Interviewer: The target is a CHAT domain-containing protein from a Deltaproteobacteria bacterium, or possibly one domain of it: MPQSAVYLRKEATKPKAISQSPHYEILHFAVHGELKEDDPMGSALLLAGEGKEDGRLKVGEIFSLNLKADAVVLSACETALGKISNGDEIIGLIRAFIYAGTPSVIATLWKVNDRSSYELMREFYANLRSMKKADALRRAQLKTMEEFPQPFFWAAYELTGEP

The starting minibinder is: MKTSKAIFVFLIVLSEVYGANKNPGEKKKKKILRLVMKAVFKVFGYKFTDDSEKLVRKLLTLMKKYPDDEKAFIREAKKELKEFLER

In silico complex, binder last:
């Protein structure tokens, strides 16, 4: 089946993200996360505020989303202080999407370069036409390595859930 | 086999960690090195095990041994990586 995807960047509002979540096979959140090491359930995606909304899409609210997505991509998920995540701090967000019905979550472990990230994701989406998500991602990472040899450009992406 | 490409990639990681301009304590360098090595292991199809943890510690010890000689560090790190990945 054709892949459909939406990219939600820093200008996306919380109401927009909620209204779009039931309509796409891929939801890509290219925004910072408020990652709580001691309380993963208190974590949130930091979207733009609008009117009465503070822009925080909290774990509890993610549980309530009507998700049709086969995968959610969480890029640029560093703390608000710019710290590198070790993967444990993002667990709450990952769990929330999986509990809400998303089979797979792809999250970045550190902030990624815009150009390499675009090319990696473009290759990933192309690979999904012919292979499973885990293989699609791995091949996209190896392809990106050809132009951007340094692992900091391509190794950050980690898939959790169905391969 | 992809062993020589993997070694090359790990040496890039080690050079980046060796040359980091921040003055992180040993704990922070270990965290960064472990995280990036684990991610690279996954892409190349290697499991990250207790032996991988030992390798991380050896590489950190080598960084201390050659604090002002990156070439010597990289040369010795390459030996450790080759031995580890070829067994």
């Amino acid at each position: 089946m054709p892949q459909s995807a939406v990219y939600l960047r820093k200008e996306a509002t919380k109401p927009k993200a909620i209204s779009q979540s039931p309509h796409y096979e891929i939801l890509h959140f290219a925004v910072h996360g408020e990652l709580k090491e001691d309380d993963p359930m208190g974590s949130a995606l930091l979207l733009a505020g609008e009117g009465k909304e503070d822009g925080r899409l909290k774990v509890g609210e993610i549980f309530s989303l009507n998700l049709k997505a086969d995968a959610v991509v969480l890029s640029a998920c560093e703390t608000a202080l710019g710290k590198i995540s070790n993967g444990d701090e993002i667990i709450g967000l990952i769990r929330a999407f999986i509990y809400a019905g998303t089979p797979s979550v792809i999250a970045t472990l550190w902030k990624v370069n815009d150009r390499s990230s675009y090319e990696l994701m473009r290759e990933f989406y192309a690979n999904l036409r012919s292979m499973k998500k885990a293989d699609a991602l791995r091949r996209a990472q190896l392809k990106t390595m050809e132009e951007f040899p340094q692992p900091f450009f391509w190794a950050a992406y980690e898939l959790t859930g169905e391969p | 086999m992809k062993t020589s490409k993997a070694i090359f990639v790990f040496l890039i990681v080690l050079s980046e960690v060796y040359g980091a301009n921040k003055n992180p304590g040993e704990k922070k360098k270990k965290k960064i090195l472990r995280l990036v090595m684990k991610a690279v292991f996954k892409v190349f199809g290697y499991k990250f095990t207790d032996d991988s943890e030992k390798l991380v510690r050896k590489l950190l010890t080598l960084m201390k041994k050659y604090p002002d000689d990156e070439k010597a560090f990289i040369r010795e790190a390459k030996k450790e990586l080759k031995e580890f990945l070829e067994r």

Designer: Every structure and binding effect here is a computed prediction, with no laboratory measurement behind it.

Interviewer: What does p.Ile12Leu do? In the binder's first helix, Ile12 rests against the target's Pro149, Gln150 and Pro151.

Designer: It is predicted to strengthen binding and becomes the incumbent. Leucine touches the same loop and helix residues, while the binder's Phe44 gains contact with target Trp154. Moving the side-chain branch away from the backbone may suit the helix better.

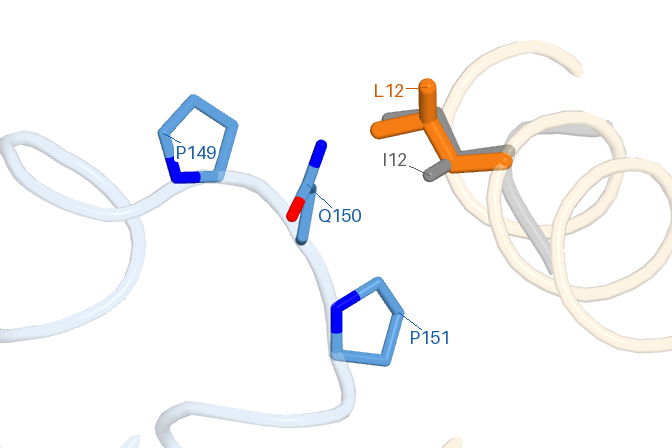
The change p.Ile12Leu beside target Pro149, Gln150 and Pro151, with the old side chain gray, the new one orange and target residues blue. Each close-up shows one of several predicted models, with close polar atoms joined by dashes; the discussion ignores those that don't recur across predictions.

Interviewer: How about p.Val9Thr, p.Lys28Met and p.Val36Phe together? Val9 touches target Pro151 and Trp154. In the second helix, Lys28 grazes target Ile84, and Val36 meets Trp110 and Phe152.

Designer: This variant is a poorer predicted binder, so the incumbent stays. Thr9 keeps its partners, Met28 has no steady one, and Phe36 adds target Pro151 and Ala155. However, the binder's Glu16, Val40 and Phe44 each lose contact with a partner. The ring may hold the helices off the surface, though the three changes cannot be separated.

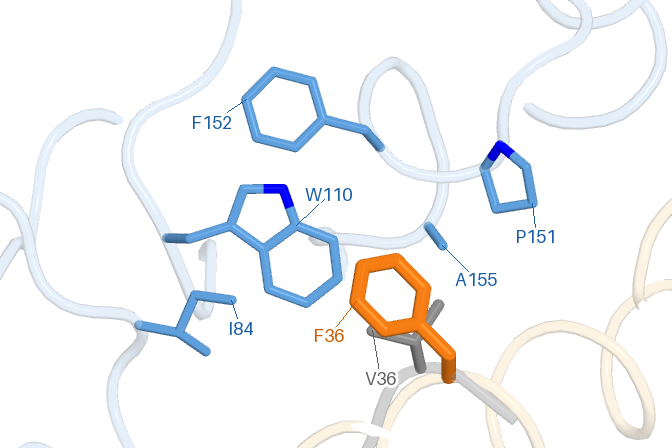
The change p.Val36Phe among target Ile84, Trp110, Pro151, Phe152 and Ala155.

Interviewer: And p.Val9Ser alone, at that spot against target Pro151 and Trp154?

Designer: The variant is predicted to bind more tightly and takes over. Ser9 touches only Trp154, but the binder's Leu12 gains a backbone hydrogen bond with target Gln150, and Val13 reaches target Phe152. A smaller side chain probably lets the first helix settle closer.

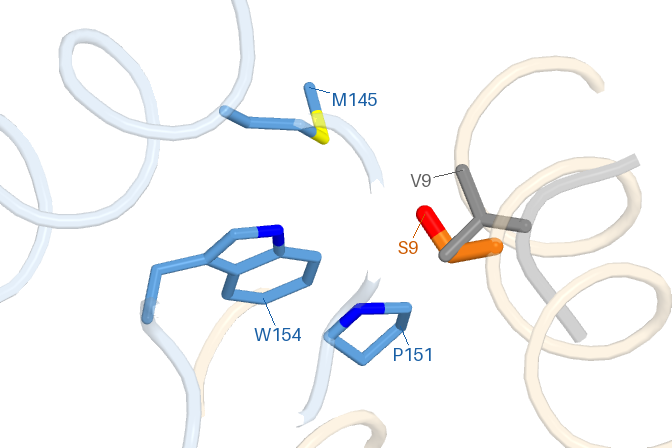
The change p.Val9Ser near target Met145, Pro151 and Trp154.

Interviewer: Leu12 now has that hydrogen bond and lies along target Pro149 to Pro151. What happens with the reversal, p.Leu12Ile?

Designer: It is predicted to weaken binding, so leucine stays. Isoleucine keeps the packing but loses the hydrogen bond. Leucine has now been preferred in two backgrounds, which suggests that shape matters even at equal size.

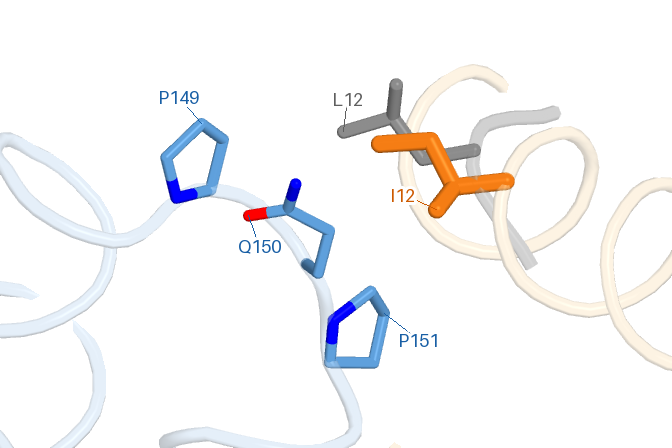
The change p.Leu12Ile against target Pro149, Gln150 and Pro151.

Interviewer: What about p.Ile32Tyr, p.Ala39Phe and p.Val43Glu, all in the second helix? Ile32 touches target Ile84 and Phe152, Ala39 meets Ala155, and Val43 sits against Gln141, Leu142 and Trp154.

Designer: They are predicted to destabilize the complex severely and are dropped. No reliable binding arrangement emerges, so new contacts cannot be read. Two added rings could crowd the interface, and glutamate would put a charge on a largely nonpolar patch, but no single cause is isolated.

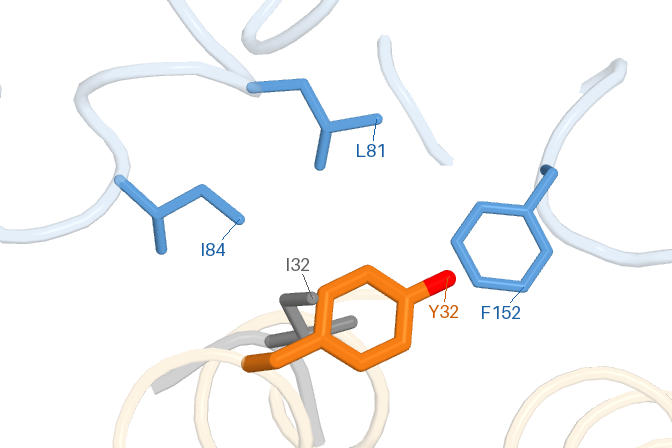
The change p.Ile32Tyr near target Leu81, Ile84 and Phe152, with the variant laid onto the earlier design's pose.

Interviewer: How does p.Leu12Trp fare, replacing the leucine that spans target Pro149 to Pro151?

Designer: It is predicted to bind more weakly, and Leu12 remains. Tryptophan touches Gln150 and Pro151 but gives up Pro149 and the hydrogen bond, while the binder's Val13 loses target Phe152. The large ring seems to fit this stretch less well.

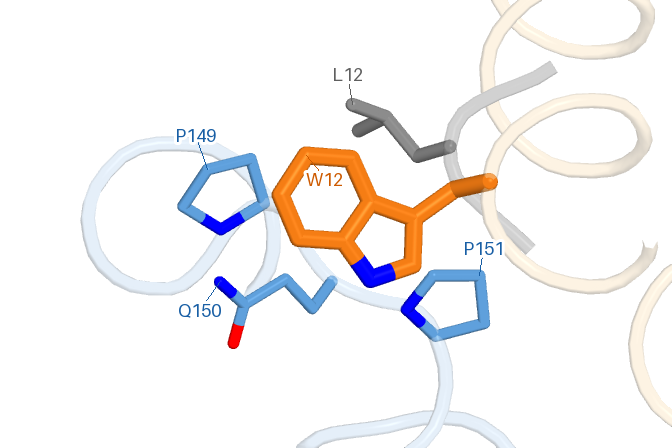
The change p.Leu12Trp alongside target Pro149, Gln150 and Pro151.

Interviewer: Take p.Val13Leu, p.Lys28Glu and p.Gly45Glu. Val13 touches target Pro151 and Phe152, while Lys28 and the loop residue Gly45 have no steady partner.

Designer: Together they are predicted to stabilize the complex, giving a new incumbent. Glu45 lies against target Arg138 and forms a salt bridge with it. Leu13 touches only Phe152, Glu28 brushes Ile84, and the binder's Leu12 loses Pro151 and its hydrogen bond. The charge pair is a plausible source of the gain, but it is not tested alone.

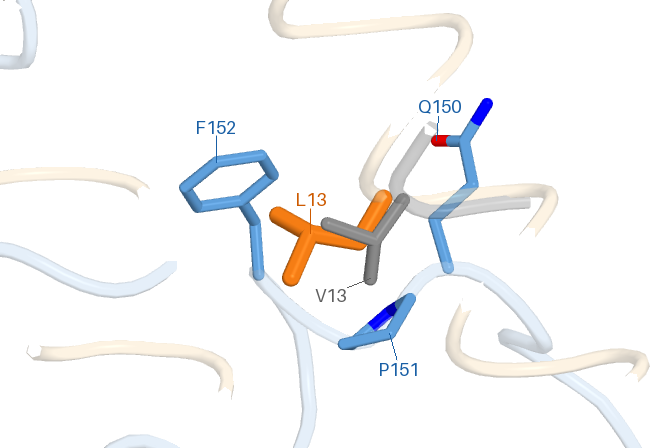
The change p.Val13Leu by target Gln150, Pro151 and Phe152.

Interviewer: The binder's Glu16, in the first helix, leans on target Phe152. What does p.Glu16Phe do?

Designer: Predicted binding is about the same, and Glu16 is kept. The ring touches target Leu81 as well as Phe152, and Leu12 regains its hydrogen bond. Those extra contacts bring no clear benefit.

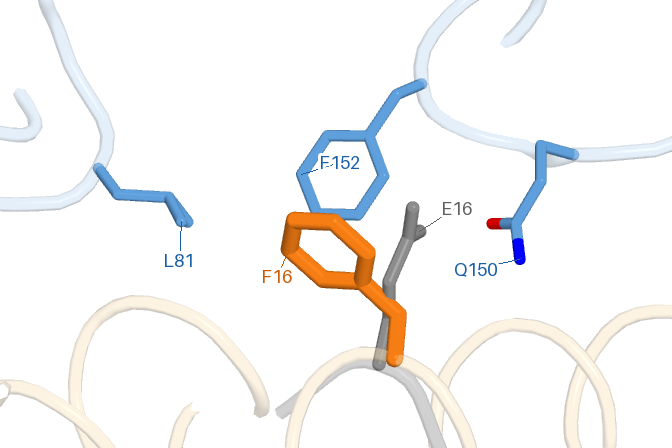
The change p.Glu16Phe near target Leu81, Gln150 and Phe152.

Interviewer: And p.Leu12Arg, p.Glu28Thr and p.Glu45Ala? Leu12 touches target Pro149, Glu28 skims Ile84, and Glu45 pairs with Arg138.

Designer: That is a far poorer predicted binder, with no dependable placement on the target, so the incumbent holds. Alanine cannot make the salt bridge, and arginine brings a charge to a nonpolar contact. Either could contribute, as could the threonine.

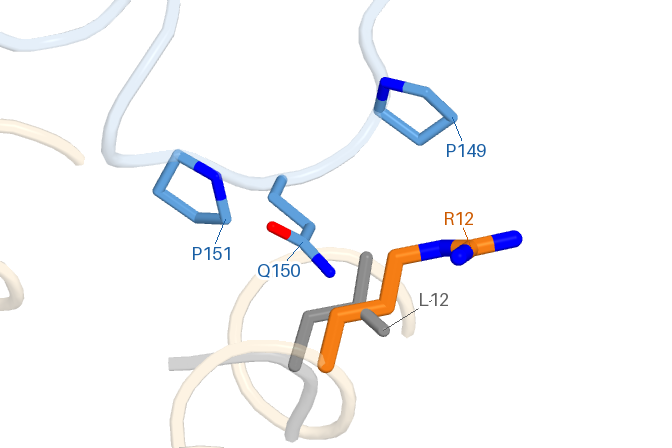
The change p.Leu12Arg next to target Pro149, Gln150 and Pro151.

Interviewer: What comes of p.Met1Asn, p.Ile32Gln and p.Ala39Leu? Met1 has no steady contact, Ile32 touches target Ile84 and Phe152, and Ala39 now meets Trp110 and Ala155.

Designer: The set is predicted to strengthen binding, and all three are carried forward. Leu39 adds target Leu109, Gln32 keeps only Ile84, and Asn1 stays free. The binder's Leu13 gains Pro151 and Lys29 gains Phe152, although Lys42 loses a salt bridge with target Glu158. Leucine may fill nonpolar space that alanine leaves open, but the credit belongs to the group.

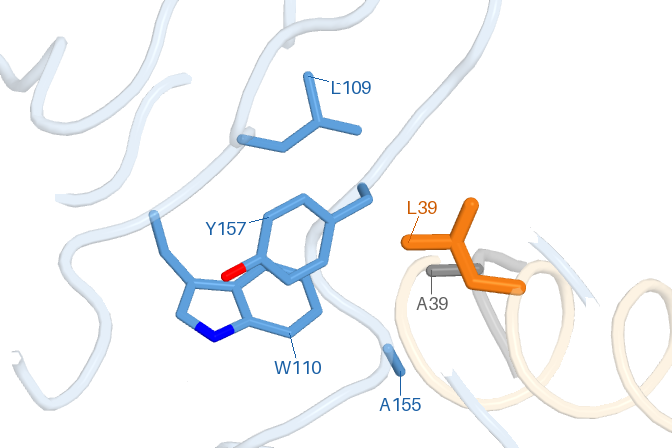
The change p.Ala39Leu among target Leu109, Trp110, Ala155 and Tyr157.

Interviewer: How does p.Glu16Val do in place of the glutamate against target Phe152?

Designer: It is predicted to bind much more weakly and is discarded. The binder shifts, with Val16 touching target Gly82, Ile84 and Phe152. Binder residues Ser9 and Leu12 gain Pro151, and Leu13 gains Trp110. Meanwhile Leu12 loses Pro149, Lys29 loses Phe152, and Val36 loses Trp110. Valine's weak preference for helices may contribute.

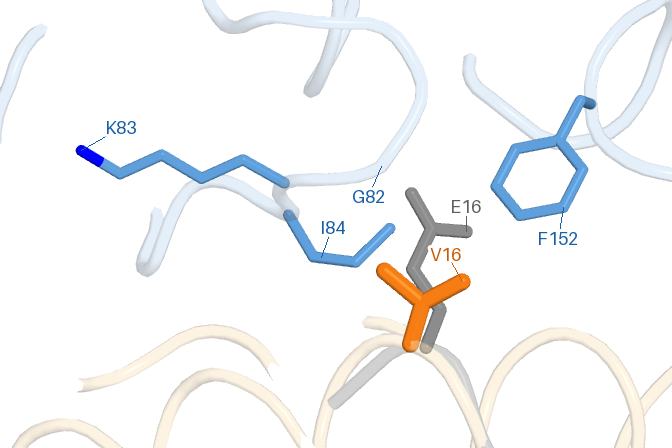
The change p.Glu16Val near target Gly82, Lys83, Ile84 and Phe152, with the old binder laid onto the new pose.

Interviewer: Glu28 currently has no steady target contact. What about reversing its charge with p.Glu28Arg?

Designer: Predicted binding hardly changes, so Glu28 stays. Arg28 forms a salt bridge with target Glu37, and the binder shifts, bringing Ser9 and Leu12 to target Pro151 and Leu12 to Gln150. It loses the same contacts as the Val16 variant, so those losses alone cannot explain that variant's large drop.

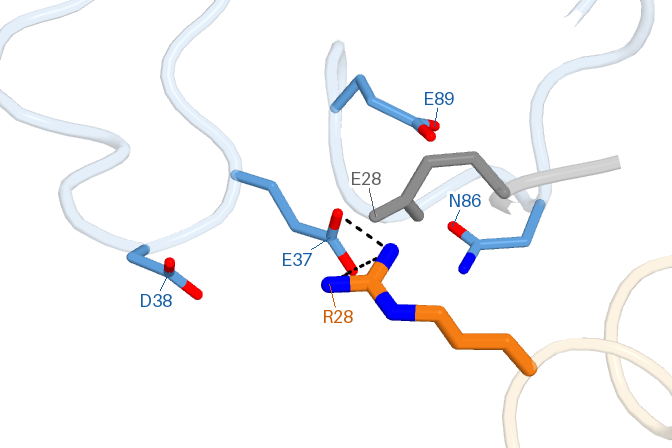
The change p.Glu28Arg near target Glu37, Asp38, Asn86 and Glu89, with the old binder laid onto the new pose.

Interviewer: In the second helix, Phe44 sits against target Leu142 and Met145. What is the effect of p.Phe44Tyr?

Designer: This single change is predicted to weaken binding drastically, leaving no trustworthy pose, and Phe44 is retained. Tyrosine adds only a hydroxyl. The likely problem is that this nonpolar site offers it neither room nor a hydrogen-bond partner.

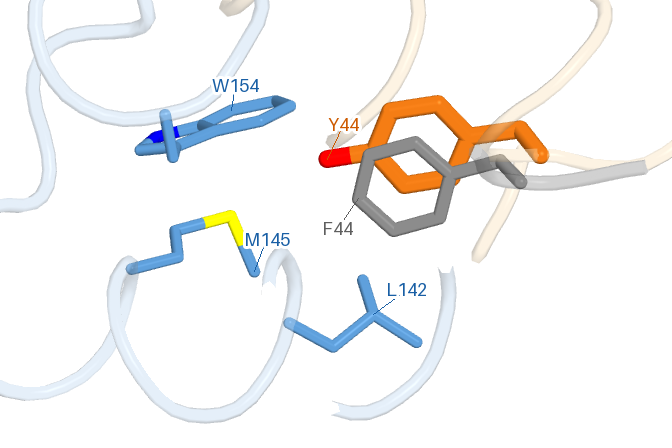
The change p.Phe44Tyr beside target Leu142, Met145 and Trp154.

Interviewer: What of p.Leu13Lys, p.Val17Ala and p.Glu28Arg? Leu13 covers target Pro151 and Phe152, Val17 grazes Phe152, and Glu28 has no steady partner.

Designer: The combination is predicted to destabilize the complex greatly and is set aside. The binder moves, Lys13 and Ala17 make no lasting contact, and Arg28 only brushes target Ile84. Binder residues Ser9, Leu12 and Glu16 also lose Trp154, Pro149 and Phe152, respectively. Since Arg28 alone is roughly neutral, lost nonpolar packing in the first helix is the likelier cause.

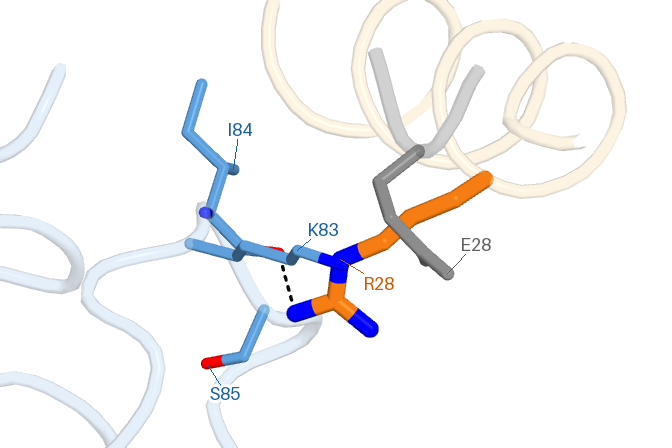
The change p.Glu28Arg near target Lys83, Ile84 and Ser85, with the old binder laid onto the new pose.

Interviewer: And p.Leu13Val, p.Leu35Ile and p.Leu39Met? Leu13 touches target Pro151 and Phe152. Leu35 and Leu39 both meet Leu109 and Trp110, and Leu39 also reaches Ala155.

Designer: Predicted binding is essentially level, and the incumbent remains. Val13 keeps only Pro151, Ile35 turns to target Ile84 and Asn86, and Met39 adds Glu158. The binder's Gln32 hydrogen bonds to the backbone of target Gly82, Leu12 gains Pro151, and Lys29 loses Phe152. These nonpolar swaps seem tolerated as a set, perhaps because gains offset losses.

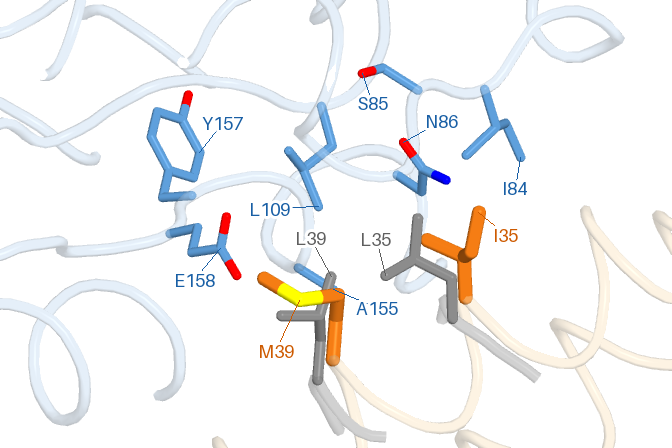
The changes p.Leu39Met and p.Leu35Ile with target Ile84, Ser85, Asn86, Leu109, Ala155, Tyr157 and Glu158.

Interviewer: How does p.Glu16Tyr compare, again replacing the glutamate on target Phe152?

Designer: Tyrosine makes a poorer predicted binder, so glutamate stays. It touches target Leu81 and Phe152, as phenylalanine does in an earlier background, but the binder shifts, with the same gains and losses elsewhere as for valine. The contacts do not explain why the three replacements differ.

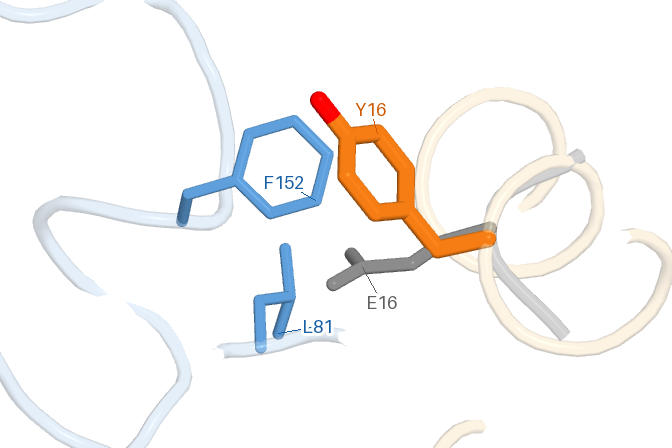
The change p.Glu16Tyr by target Leu81 and Phe152, with the old binder laid onto the new pose.

Interviewer: What happens with p.Leu12Ile, p.Glu28Asp and p.Val43Ala? Leu12 touches target Pro149, Glu28 has no steady contact, and Val43 meets Gln141, Leu142 and Trp154.

Designer: The variant is predicted to bind far more weakly, with no credible arrangement, and is not kept. Isoleucine is already disfavored at position 12, and alanine may leave a gap against Leu142 and Trp154. Each change's share is unknown.

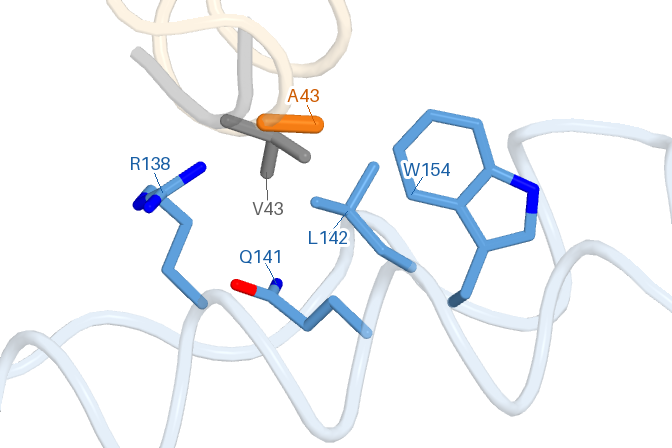
The change p.Val43Ala near target Arg138, Gln141, Leu142 and Trp154, with the variant laid onto the earlier design's pose.

Interviewer: Which design is best overall?

Designer: The incumbent carrying p.Met1Asn, p.Val9Ser, p.Ile12Leu, p.Val13Leu, p.Lys28Glu, p.Ile32Gln, p.Ala39Leu and p.Gly45Glu. It is a far better predicted binder than the start, and its interface is modelled with confidence. Its sequence is: NKTSKAIFSFLLLLSEVYGANKNPGEKEKKKQLRLVMKLVFKVFEYKFTDDSEKLVRKLLTLMKKYPDDEKAFIREAKKELKEFLER

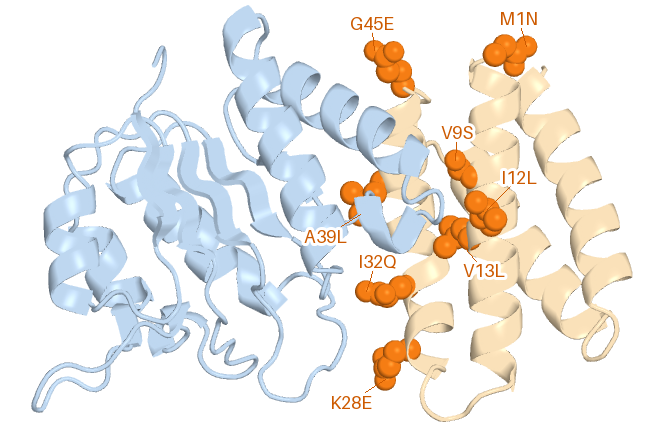
The whole final complex, with the target pale blue, the binder pale orange and side chains that differ from the start as orange spheres.

Interviewer: So what does this target want from a binder?

Designer: The predictions favor two helices presenting mostly nonpolar side chains of moderate size. On the first, they favor a small serine at 9 by target Trp154, leucine at 12 on Pro149, and an aliphatic residue at 13 by Pro151 and Phe152. Nothing tried improves on Glu16.

On the second, Leu35, Val36 and Leu39 cover the target patch of Leu109, Trp110, Phe152 and Ala155, with Lys29 on Phe152 and Gln32 on Ile84. Val40 and Val43 meet target Trp154, and Phe44 lies against Leu142 and Met145. Just beyond, Glu45 complements target Arg138, although its benefit is seen only alongside other changes. Position 28 accepts either charge.

The predictions argue against tyrosine at 44, isoleucine or tryptophan at 12, and valine or tyrosine at 16. Less certainly, because these come in groups, they disfavor charges at 12, 13 or 43, alanine at 43 or 45, and aromatic rings at 32, 36 or 39.